Mutating a minibinder against a BclA C-terminal domain-containing protein

The target, a BclA C-terminal domain-containing protein from Bacillales, is shown as a sequence that may be just one of its domains: MFKPAYGYVTLVGSNPIGVKSGANIKFNRNGPLKHIGFTPPSDTLIIPESGDYKIEFILLIDGPASSSVYGLILNNSLVPGQLTNYGIQRLVDGASLMLTGQAIIHIPKHSTLQLRNIGSTTDVLLPILNGHKVNAASLTIEKLS

The starting minibinder has 67 residues: DYDDYDDDDSPYAKFNPEKAKRSLEFVLDEFDDGKISPEELKRFVPYFFRLMMRMKRDSEEAERRQQ

In silico complex, binder last:
Amino acid sequence: MFKPAYGYVTLVGSNPIGVKSGANIKFNRNGPLKHIGFTPPSDTLIIPESGDYKIEFILLIDGPASSSVYGLILNNSLVPGQLTNYGIQRLVDGASLMLTGQAIIHIPKHSTLQLRNIGSTTDVLLPILNGHKVNAASLTIEKLS
Amino acid sequence: DYDDYDDDDSPYAKFNPEKAKRSLEFVLDEFDDGKISPEELKRFVPYFFRLMMRMKRDSEEAERRQQ
Repeated sequence: MFKPAYGYVTLVGSNPIGVKSGANIKFNRNGPLKHIGFTPPSDTLIIPESGDYKIEFILLIDGPASSSVYGLILNNSLVPGQLTNYGIQRLVDGASLMLTGQAIIHIPKHSTLQLRNIGSTTDVLLPILNGHKVNAASLTIEKLS
Repeated sequence: DYDDYDDDDSPYAKFNPEKAKRSLEFVLDEFDDGKISPEELKRFVPYFFRLMMRMKRDSEEAERRQQ
């Protein structure tokens, strides 16, 4: 019998959020979670069951003109044998850009998962745009098998 | 270390200077750790001031529209 596993985590707030080079995105809210461990605030999802998972992430990135690159971190390293890094390039200071990524990856039992700034610059995530609260970051995960 | 979020159910954010200062502090810590070059810092500080001023204006305008 297939047991569903899924999760939805977000980063919300009222002020810009800095993410240094090498830092993980720290989510501070969650939607529904099933067989996915997460206690906000945390930069880590706990994945108890092995399987193939679909993962999607979205960041609203601002900052000086620069490039930004984010990747999935499985058990403290980049996903083995699979490229899950995604990037954007901002040509002007203060242009908000959406970085999105997706992957289907095999996850061993009892794994940890994070989303990390693997670029060389500090990014600014925006939880407010045009006076409205928006998700500065979000990640969904769903077990497919 | 845990960033606050707005709990008042309004869809509009209110500008909070103390939280904005914490955001800037994260960037300045990166400079102290040697991960931001002096050239990057020269661009980042003016950019960050402009961002905070924009967010303040947007928040004040959103409050006026609620009236």

The site is made mostly of target loops, with a few strand residues among them. The binder has two helices and a leading loop, and at first it has no reliably modeled position on the target. Every complex here is a computed model, and every outcome is a prediction rather than a measurement. Each design mutates the running best, initially the starting sequence, and is compared with it.

1. The first design changes phenylalanine 44 to histidine and phenylalanine 48 to isoleucine, both in helix 2, where neither has defined contacts. What the pair does, basically, is leave predicted binding as it was. His44 lies against target Pro64, while Ile48 finds no lasting partner. The starting sequence remains the running best.

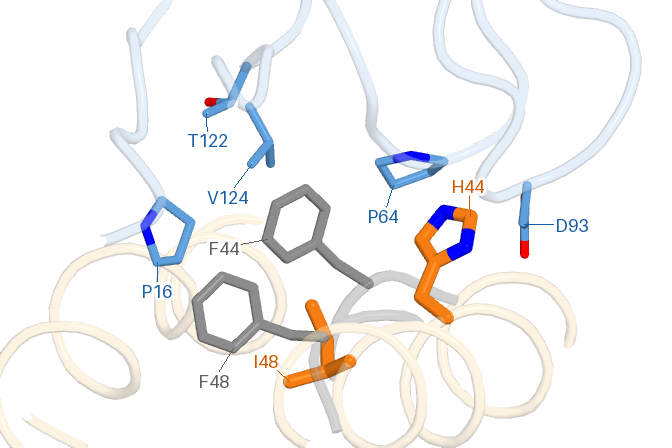
Phenylalanine 44 to histidine and phenylalanine 48 to isoleucine near target Pro16, Pro64 and Val124, with old side chains gray, new ones orange and target residues blue. Each close-up shows one of several predicted models, with close polar atoms joined by dashes; the discussion ignores those that don't recur across predictions.

2. Arginine 50 to tyrosine replaces another helix 2 residue with no defined contacts. The mutation is about neutral for predicted binding and is not kept. The binder still has no settled position, so there are no contacts to interpret.

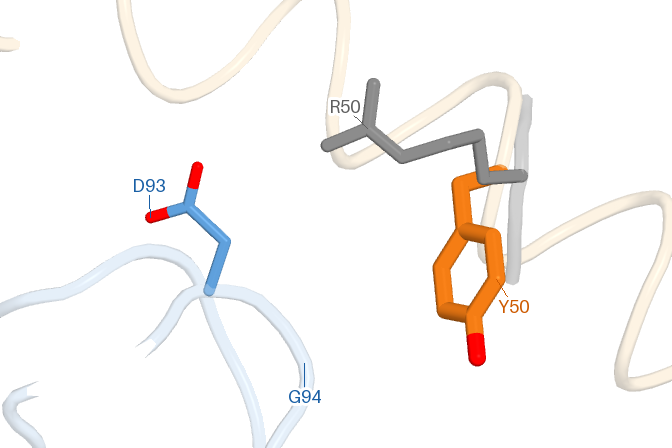
Arginine 50 to tyrosine, with target Asp93 and Gly94.

3. Tyrosine 47 to tryptophan enlarges a helix 2 ring that likewise has no assigned partner. Introduced into the binder, it gives a predicted affinity that is improved. Trp47 packs against target Gly63, Pro64 and Val124 and hydrogen-bonds to target Asp62. The broad indole probably suits the exposed backbone and small nonpolar groups here. This design becomes the running best.

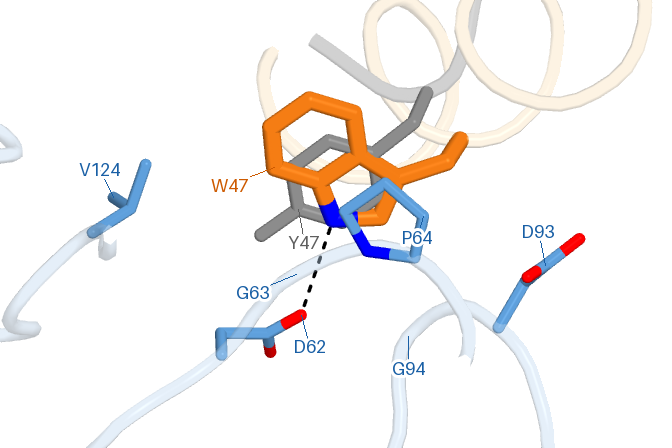
Tyrosine 47 to tryptophan, with target Asp62, Gly63, Pro64 and Val124.

4. Phenylalanine 15 to asparagine alters a leading-loop residue that only grazes target Ser14 and Asn15. Following the mutation, the modeled complex shows greatly impaired binding, and the binder loses its defined position. Such light contacts do not explain the loss, though the ring may support the binder's own structure.

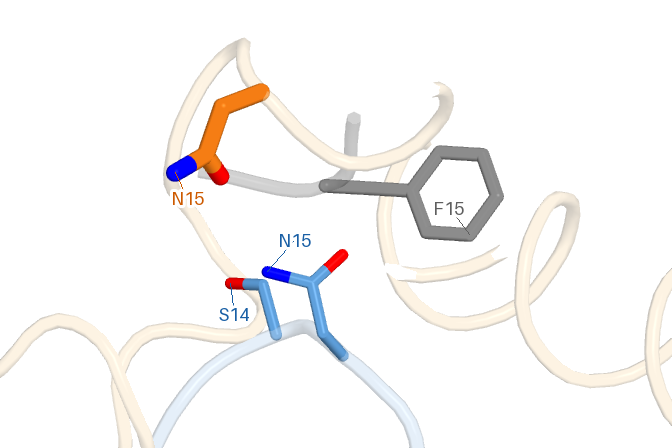
Asparagine in place of phenylalanine 15, overlaid on the earlier pose beside target Ser14 and Asn15.

5. Alanine 20 to arginine in helix 1 comes with glutamate 61 to glutamine in helix 2. Ala20 rests on target Pro16, and Glu61 on target Gly131. What these mutations do is sharply reduce predicted binding, leaving no dependable pose. Arginine may be too large for the space beside the proline, but the two effects cannot be separated.

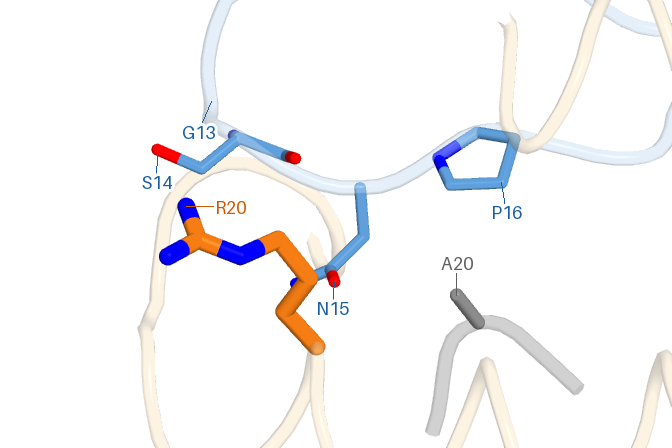
Arginine in place of alanine 20, overlaid on the earlier pose near target residues Gly13 to Pro16.

6. Proline 11 to leucine changes a loop residue that packs against target Asn28. The mutation is unfavorable for predicted binding, and the binder's placement becomes uncertain. Proline restricts the backbone, so it may hold this loop in a shape that fits the target.

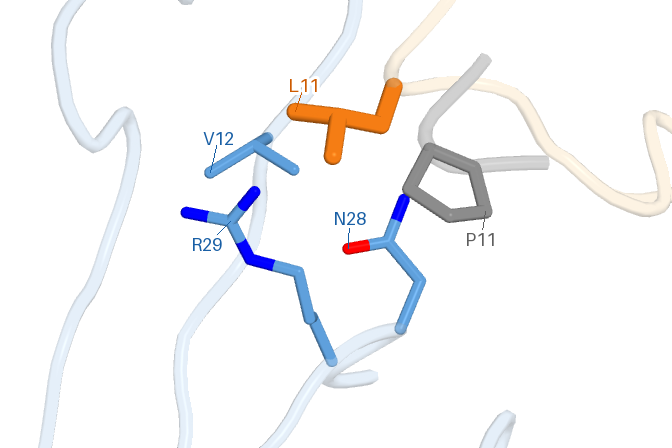
Leucine in place of proline 11, overlaid on the earlier pose with target Val12, Asn28 and Arg29.

7. Leucine 24 to tryptophan is paired with aspartate 58 to histidine. Leu24, in helix 1, touches target Val124. Asp58, in helix 2, lies against target Ile128, Asn130 and Gly131 and hydrogen-bonds to the backbone of the last two. Together the mutations give a predicted affinity that is severely compromised, with no reliable pose. Crowding by tryptophan, loss of the carboxylate, or both could be responsible.

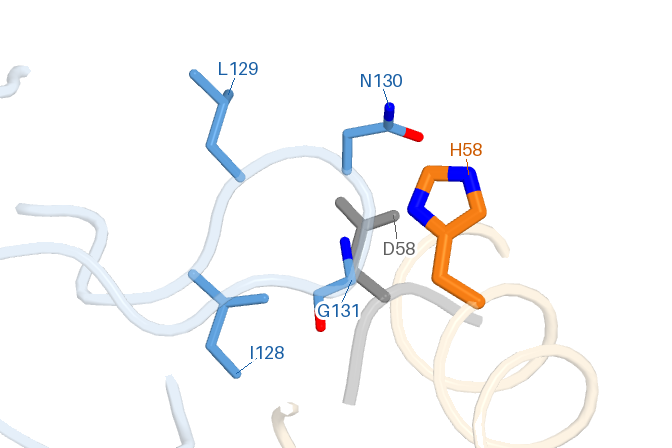
Aspartate 58 to histidine, with target residues Ile128 to Gly131.

8. Arginine 65 to glutamate reverses a charge near the end of helix 2, where Arg65 hydrogen-bonds to the backbone of target Gly131 and leans on target His132. Following the mutation, the modeled complex shows much weaker binding and no settled arrangement. Arginine can donate a hydrogen bond to a backbone carbonyl and glutamate cannot, which may account for the loss.

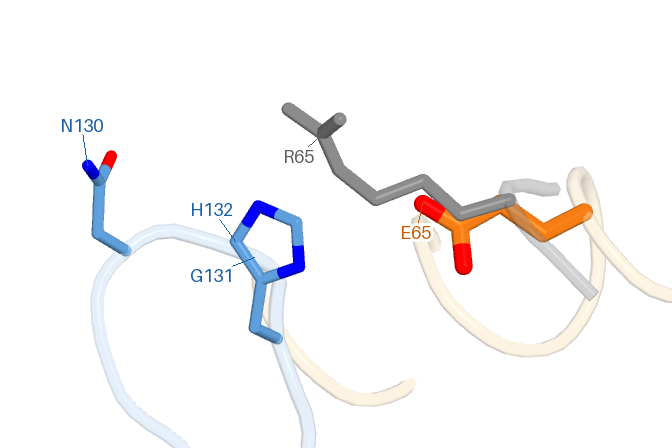
Glutamate in place of arginine 65, overlaid on the earlier pose with target Asn130, Gly131 and His132.

9. Arginine 43 to threonine is combined with arginine 65 to glutamate. Arg43, in helix 2, forms a salt bridge with target Asp93 and a hydrogen bond to the backbone of target Ala65, while Arg65 meets target Gly131 and His132. What the pair does is greatly reduce predicted binding, again without a defined pose. Glu65 does this alone, so the value of Arg43 remains open.

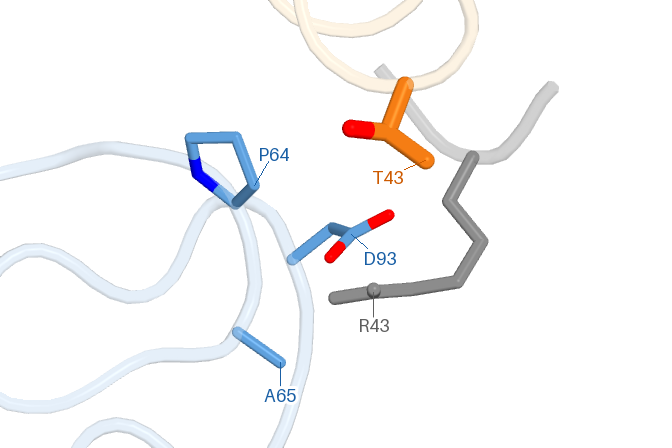
Arginine 43 to threonine, with target Pro64, Ala65 and Asp93.

10. Methionine 55 to glutamate changes a helix 2 residue that packs against target Asn15 and Pro16. The mutation is strongly unfavorable for predicted binding, and the binder can no longer be placed with confidence. Burying a charge against this partly nonpolar surface is probably costly.

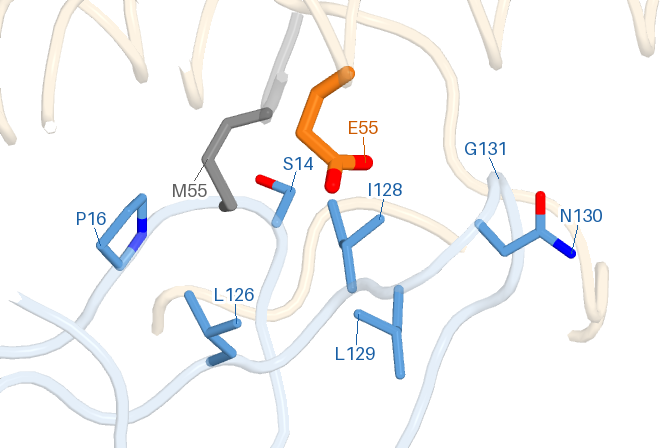
Methionine 55 to glutamate, with target Ser14, Pro16, Leu126 and Ile128.

11. Glutamate 30 to aspartate shortens a helix 1 side chain that hydrogen-bonds to target Thr122. Introduced into the binder, it gives a predicted affinity that is greatly improved. Asp30 bonds to both the side chain and backbone of Thr122 and packs against target Thr121. Elsewhere, binder Ser23 gains a hydrogen bond to the backbone of target Gly18, Ile36 reaches target Thr121, and Phe44 reaches target Val124. Binder Leu24 loses Val124, and Arg54 loses a hydrogen bond to target Ser96. The shorter acid seems to seat the helix better against the threonines. This is the new running best.

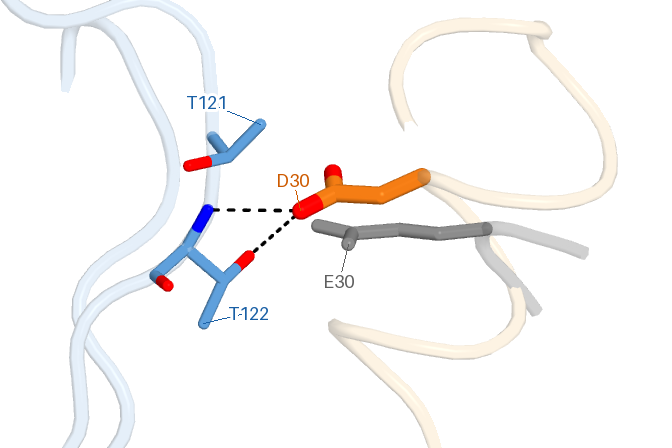
Glutamate 30 to aspartate, with target Thr121 and Thr122.

12. Phenylalanine 26 to aspartate replaces a helix 1 ring that covers target Gly18, Lys20 and Thr122. Following the mutation, the modeled complex shows impaired binding. Asp26 forms a salt bridge with Lys20 and a hydrogen bond from its backbone to Thr122, but it leaves Gly18, and binder Phe44 loses target Val124. The new polar contacts apparently cannot replace the ring's broad packing.

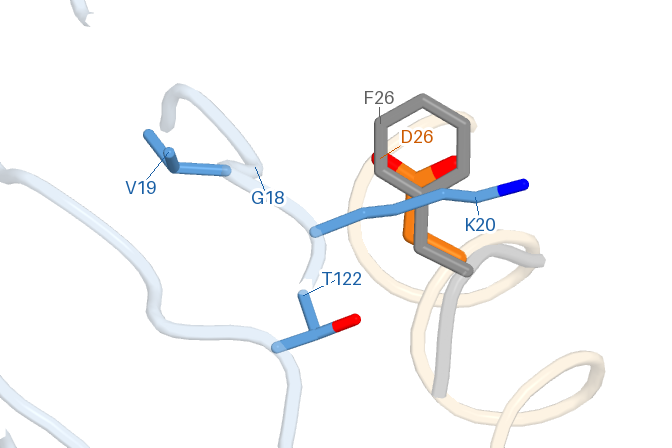
Phenylalanine 26 to aspartate, with target Gly18, Val19, Lys20 and Thr122.

13. Valine 27 to glutamate changes the next helix 1 residue, which rests against target Thr122. What the mutation does is reduce predicted binding drastically, leaving the pose unresolved. A longer, charged side chain probably fits poorly into this close contact, especially one turn from binder Asp30.

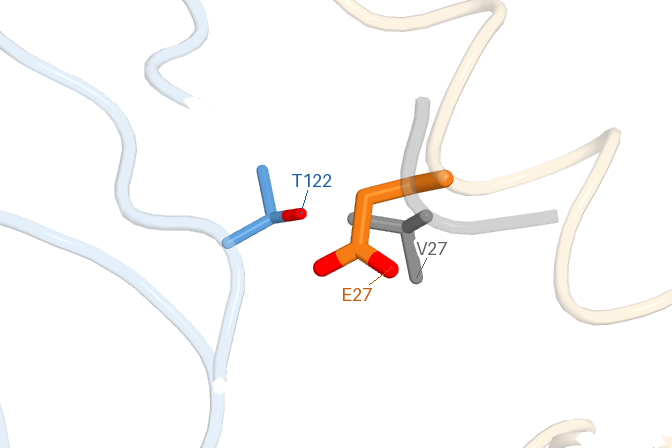
Valine 27 to glutamate, with target Thr122.

14. Lysine 21 to methionine comes with aspartate 58 to glutamate. Lys21, in helix 1, has no persistent target contact, whereas Asp58 touches target Ile128 and bonds to the backbone of target Asn130 and Gly131. The pair is favorable for predicted binding. Met21 also has no steady partner, and Glu58 keeps both hydrogen bonds while leaving Ile128. Binder Ala62 gains a backbone-to-backbone bond with Gly131 and contact with target His132, and Phe48 reaches target Pro16. Trp47 loses its hydrogen bond to target Asp62. The longer acid may let helix 2 settle better, but neither mutation is tested alone. Both pass into the running best.

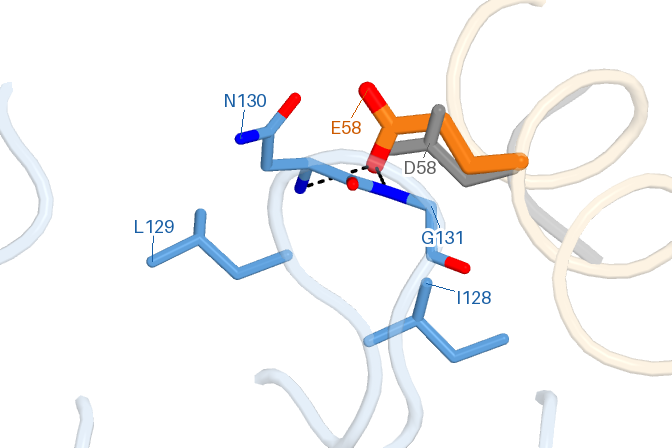
Aspartate 58 to glutamate, with target residues Ile128 to Gly131.

15. Phenylalanine 44 to methionine removes a ring that now spans target Pro64 and Val124. Introduced into the binder, it gives a predicted affinity that is compromised. Met44 retains only Pro64, while binder Ile36 and Phe48 lose their packing on target Thr121 and Pro16. Trp47 trades packing on target Asp62 for a hydrogen bond, and Arg43 gains packing on target Asp93. Like the earlier histidine, methionine misses Val124, suggesting that phenylalanine better fills this space in the present pose.

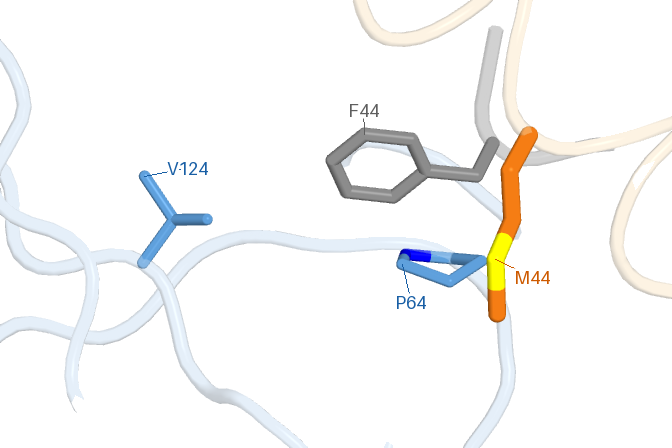
Phenylalanine 44 to methionine, with target Pro64 and Val124.

16. Alanine 13 to proline alters a loop residue whose backbone hydrogen-bonds to target Ser14. Following the mutation, the modeled complex shows impaired binding, and the pose shifts. Pro13 packs against target Ile128 and Gly131. Binder Asp9 gives up target Lys26, Asn28 and Pro41 for a salt bridge with target Arg29, while the backbones of binder Ser10 and Lys14 bond to target Lys133 and Ser14. Proline, being rigid and lacking an amide hydrogen, probably forces a less suitable path on the loop.

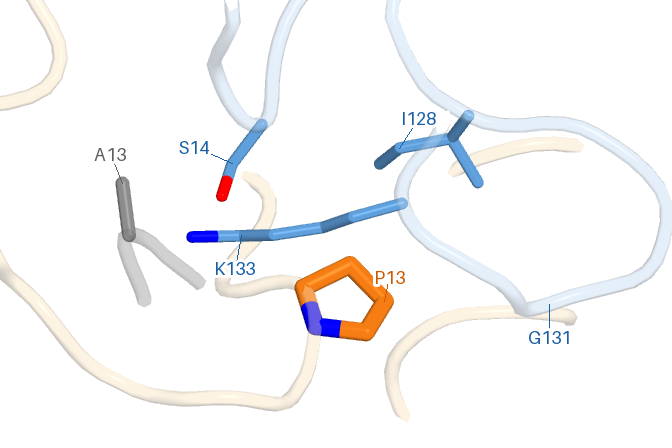
Alanine 13 to proline, with the old binder overlaid on the new pose near target Ser14, Ile128, Gly131 and Lys133.

17. Aspartate 7 to tyrosine, at a loop position with no regular target partner, joins alanine 13 to proline, where the backbone bonds to target Ser14. What the combination does is reduce predicted binding. Tyr7 packs against target Arg29, and binder Asp8 pairs with target Lys133. Pro13 again moves to target Ile128 and Gly131, and Asp9 again loses its original partners. The added contacts do not appear to offset the proline.

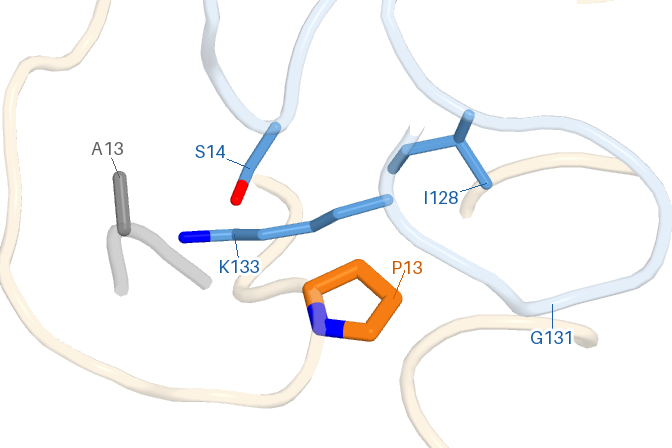
Alanine 13 to proline in the double mutant, with the old binder overlaid on the new pose near target Ser14, Ile128, Gly131 and Lys133.

18. Phenylalanine 26 to tyrosine adds a hydroxyl to the ring covering target Gly18, Lys20 and Thr122. The mutation is essentially neutral for predicted binding, and the running best is unchanged. Tyr26 has the same partners, which suggests that the ring does the work.

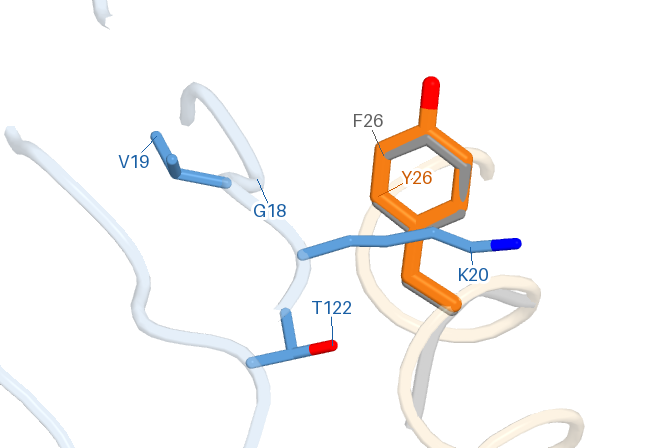
Phenylalanine 26 to tyrosine, with target Gly18, Val19, Lys20 and Thr122.

19. Phenylalanine 26 to leucine, over target Gly18, Lys20 and Thr122, is paired with glutamate 63 to alanine, at a helix 2 position with no stable target contact. Together they give a predicted affinity that is compromised. Leu26 keeps the same partners, and Ala63 gains none. Binder Asp30 forms a salt bridge with Lys20 and Ser23 bonds to the backbone of target Pro16, but Asp29 loses packing on Lys20 and Glu58 loses its bond to target Gly131. Leucine may cover the patch less well than a ring, although Ala63 could contribute.

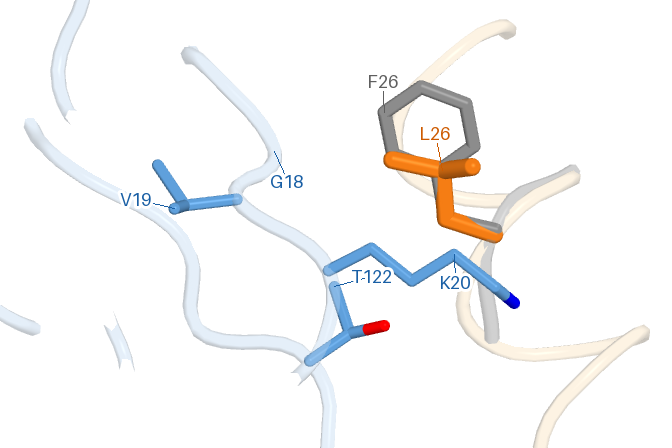
Phenylalanine 26 to leucine, with target Gly18, Val19, Lys20 and Thr122.

The best design overall is design 14, which has a confidently modeled interface and far better predicted binding than the start. It carries tyrosine 47 to tryptophan, glutamate 30 to aspartate, lysine 21 to methionine and aspartate 58 to glutamate: DYDDYDDDDSPYAKFNPEKAMRSLEFVLDDFDDGKISPEELKRFVPWFFRLMMRMKRESEEAERRQQ

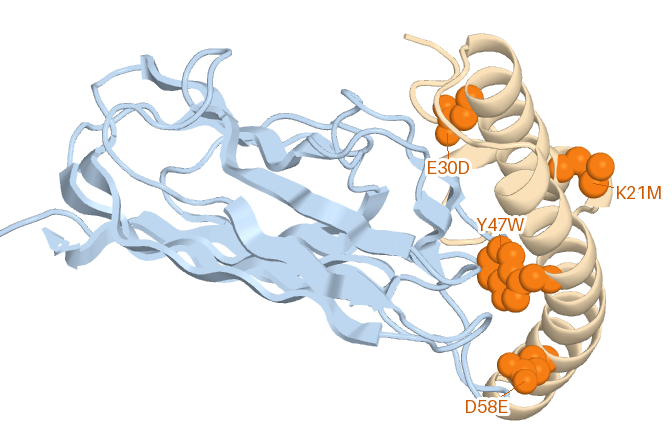
The whole final complex, with the target pale blue, the binder pale orange and side chains that differ from the start as orange spheres.

For this target, the predictions favor broad nonpolar side chains in the middle of the interface. Binder Trp47 and Phe44 cover target Pro64 and Val124, while Ala20, Phe48, Leu51 and Met55 gather around target Pro16. Binder position 26 does best with phenylalanine or tyrosine over target Gly18, Lys20 and Thr122, with nonpolar Val27 beside it.

Around this packing, the predictions favor polar groups that reach the target's loops. Binder position 30 prefers aspartate to glutamate against target Thr121 and Thr122. An acid at 58 bonds to the backbone of target Asn130 and Gly131, and Arg65 meets target His132. Binder Asp9, Asp29, Arg43 and Arg54 form salt bridges with target Lys26, Lys20, Asp93 and Asp62, respectively, though none is tested alone. The leading loop does best with Pro11, Ala13 and Phe15 retained.

The models argue against acids at binder positions 26, 27, 55 and 65, methionine at 44 and proline at 13. They also caution against prizing a new salt bridge or hydrogen bond when it comes at the cost of existing packing.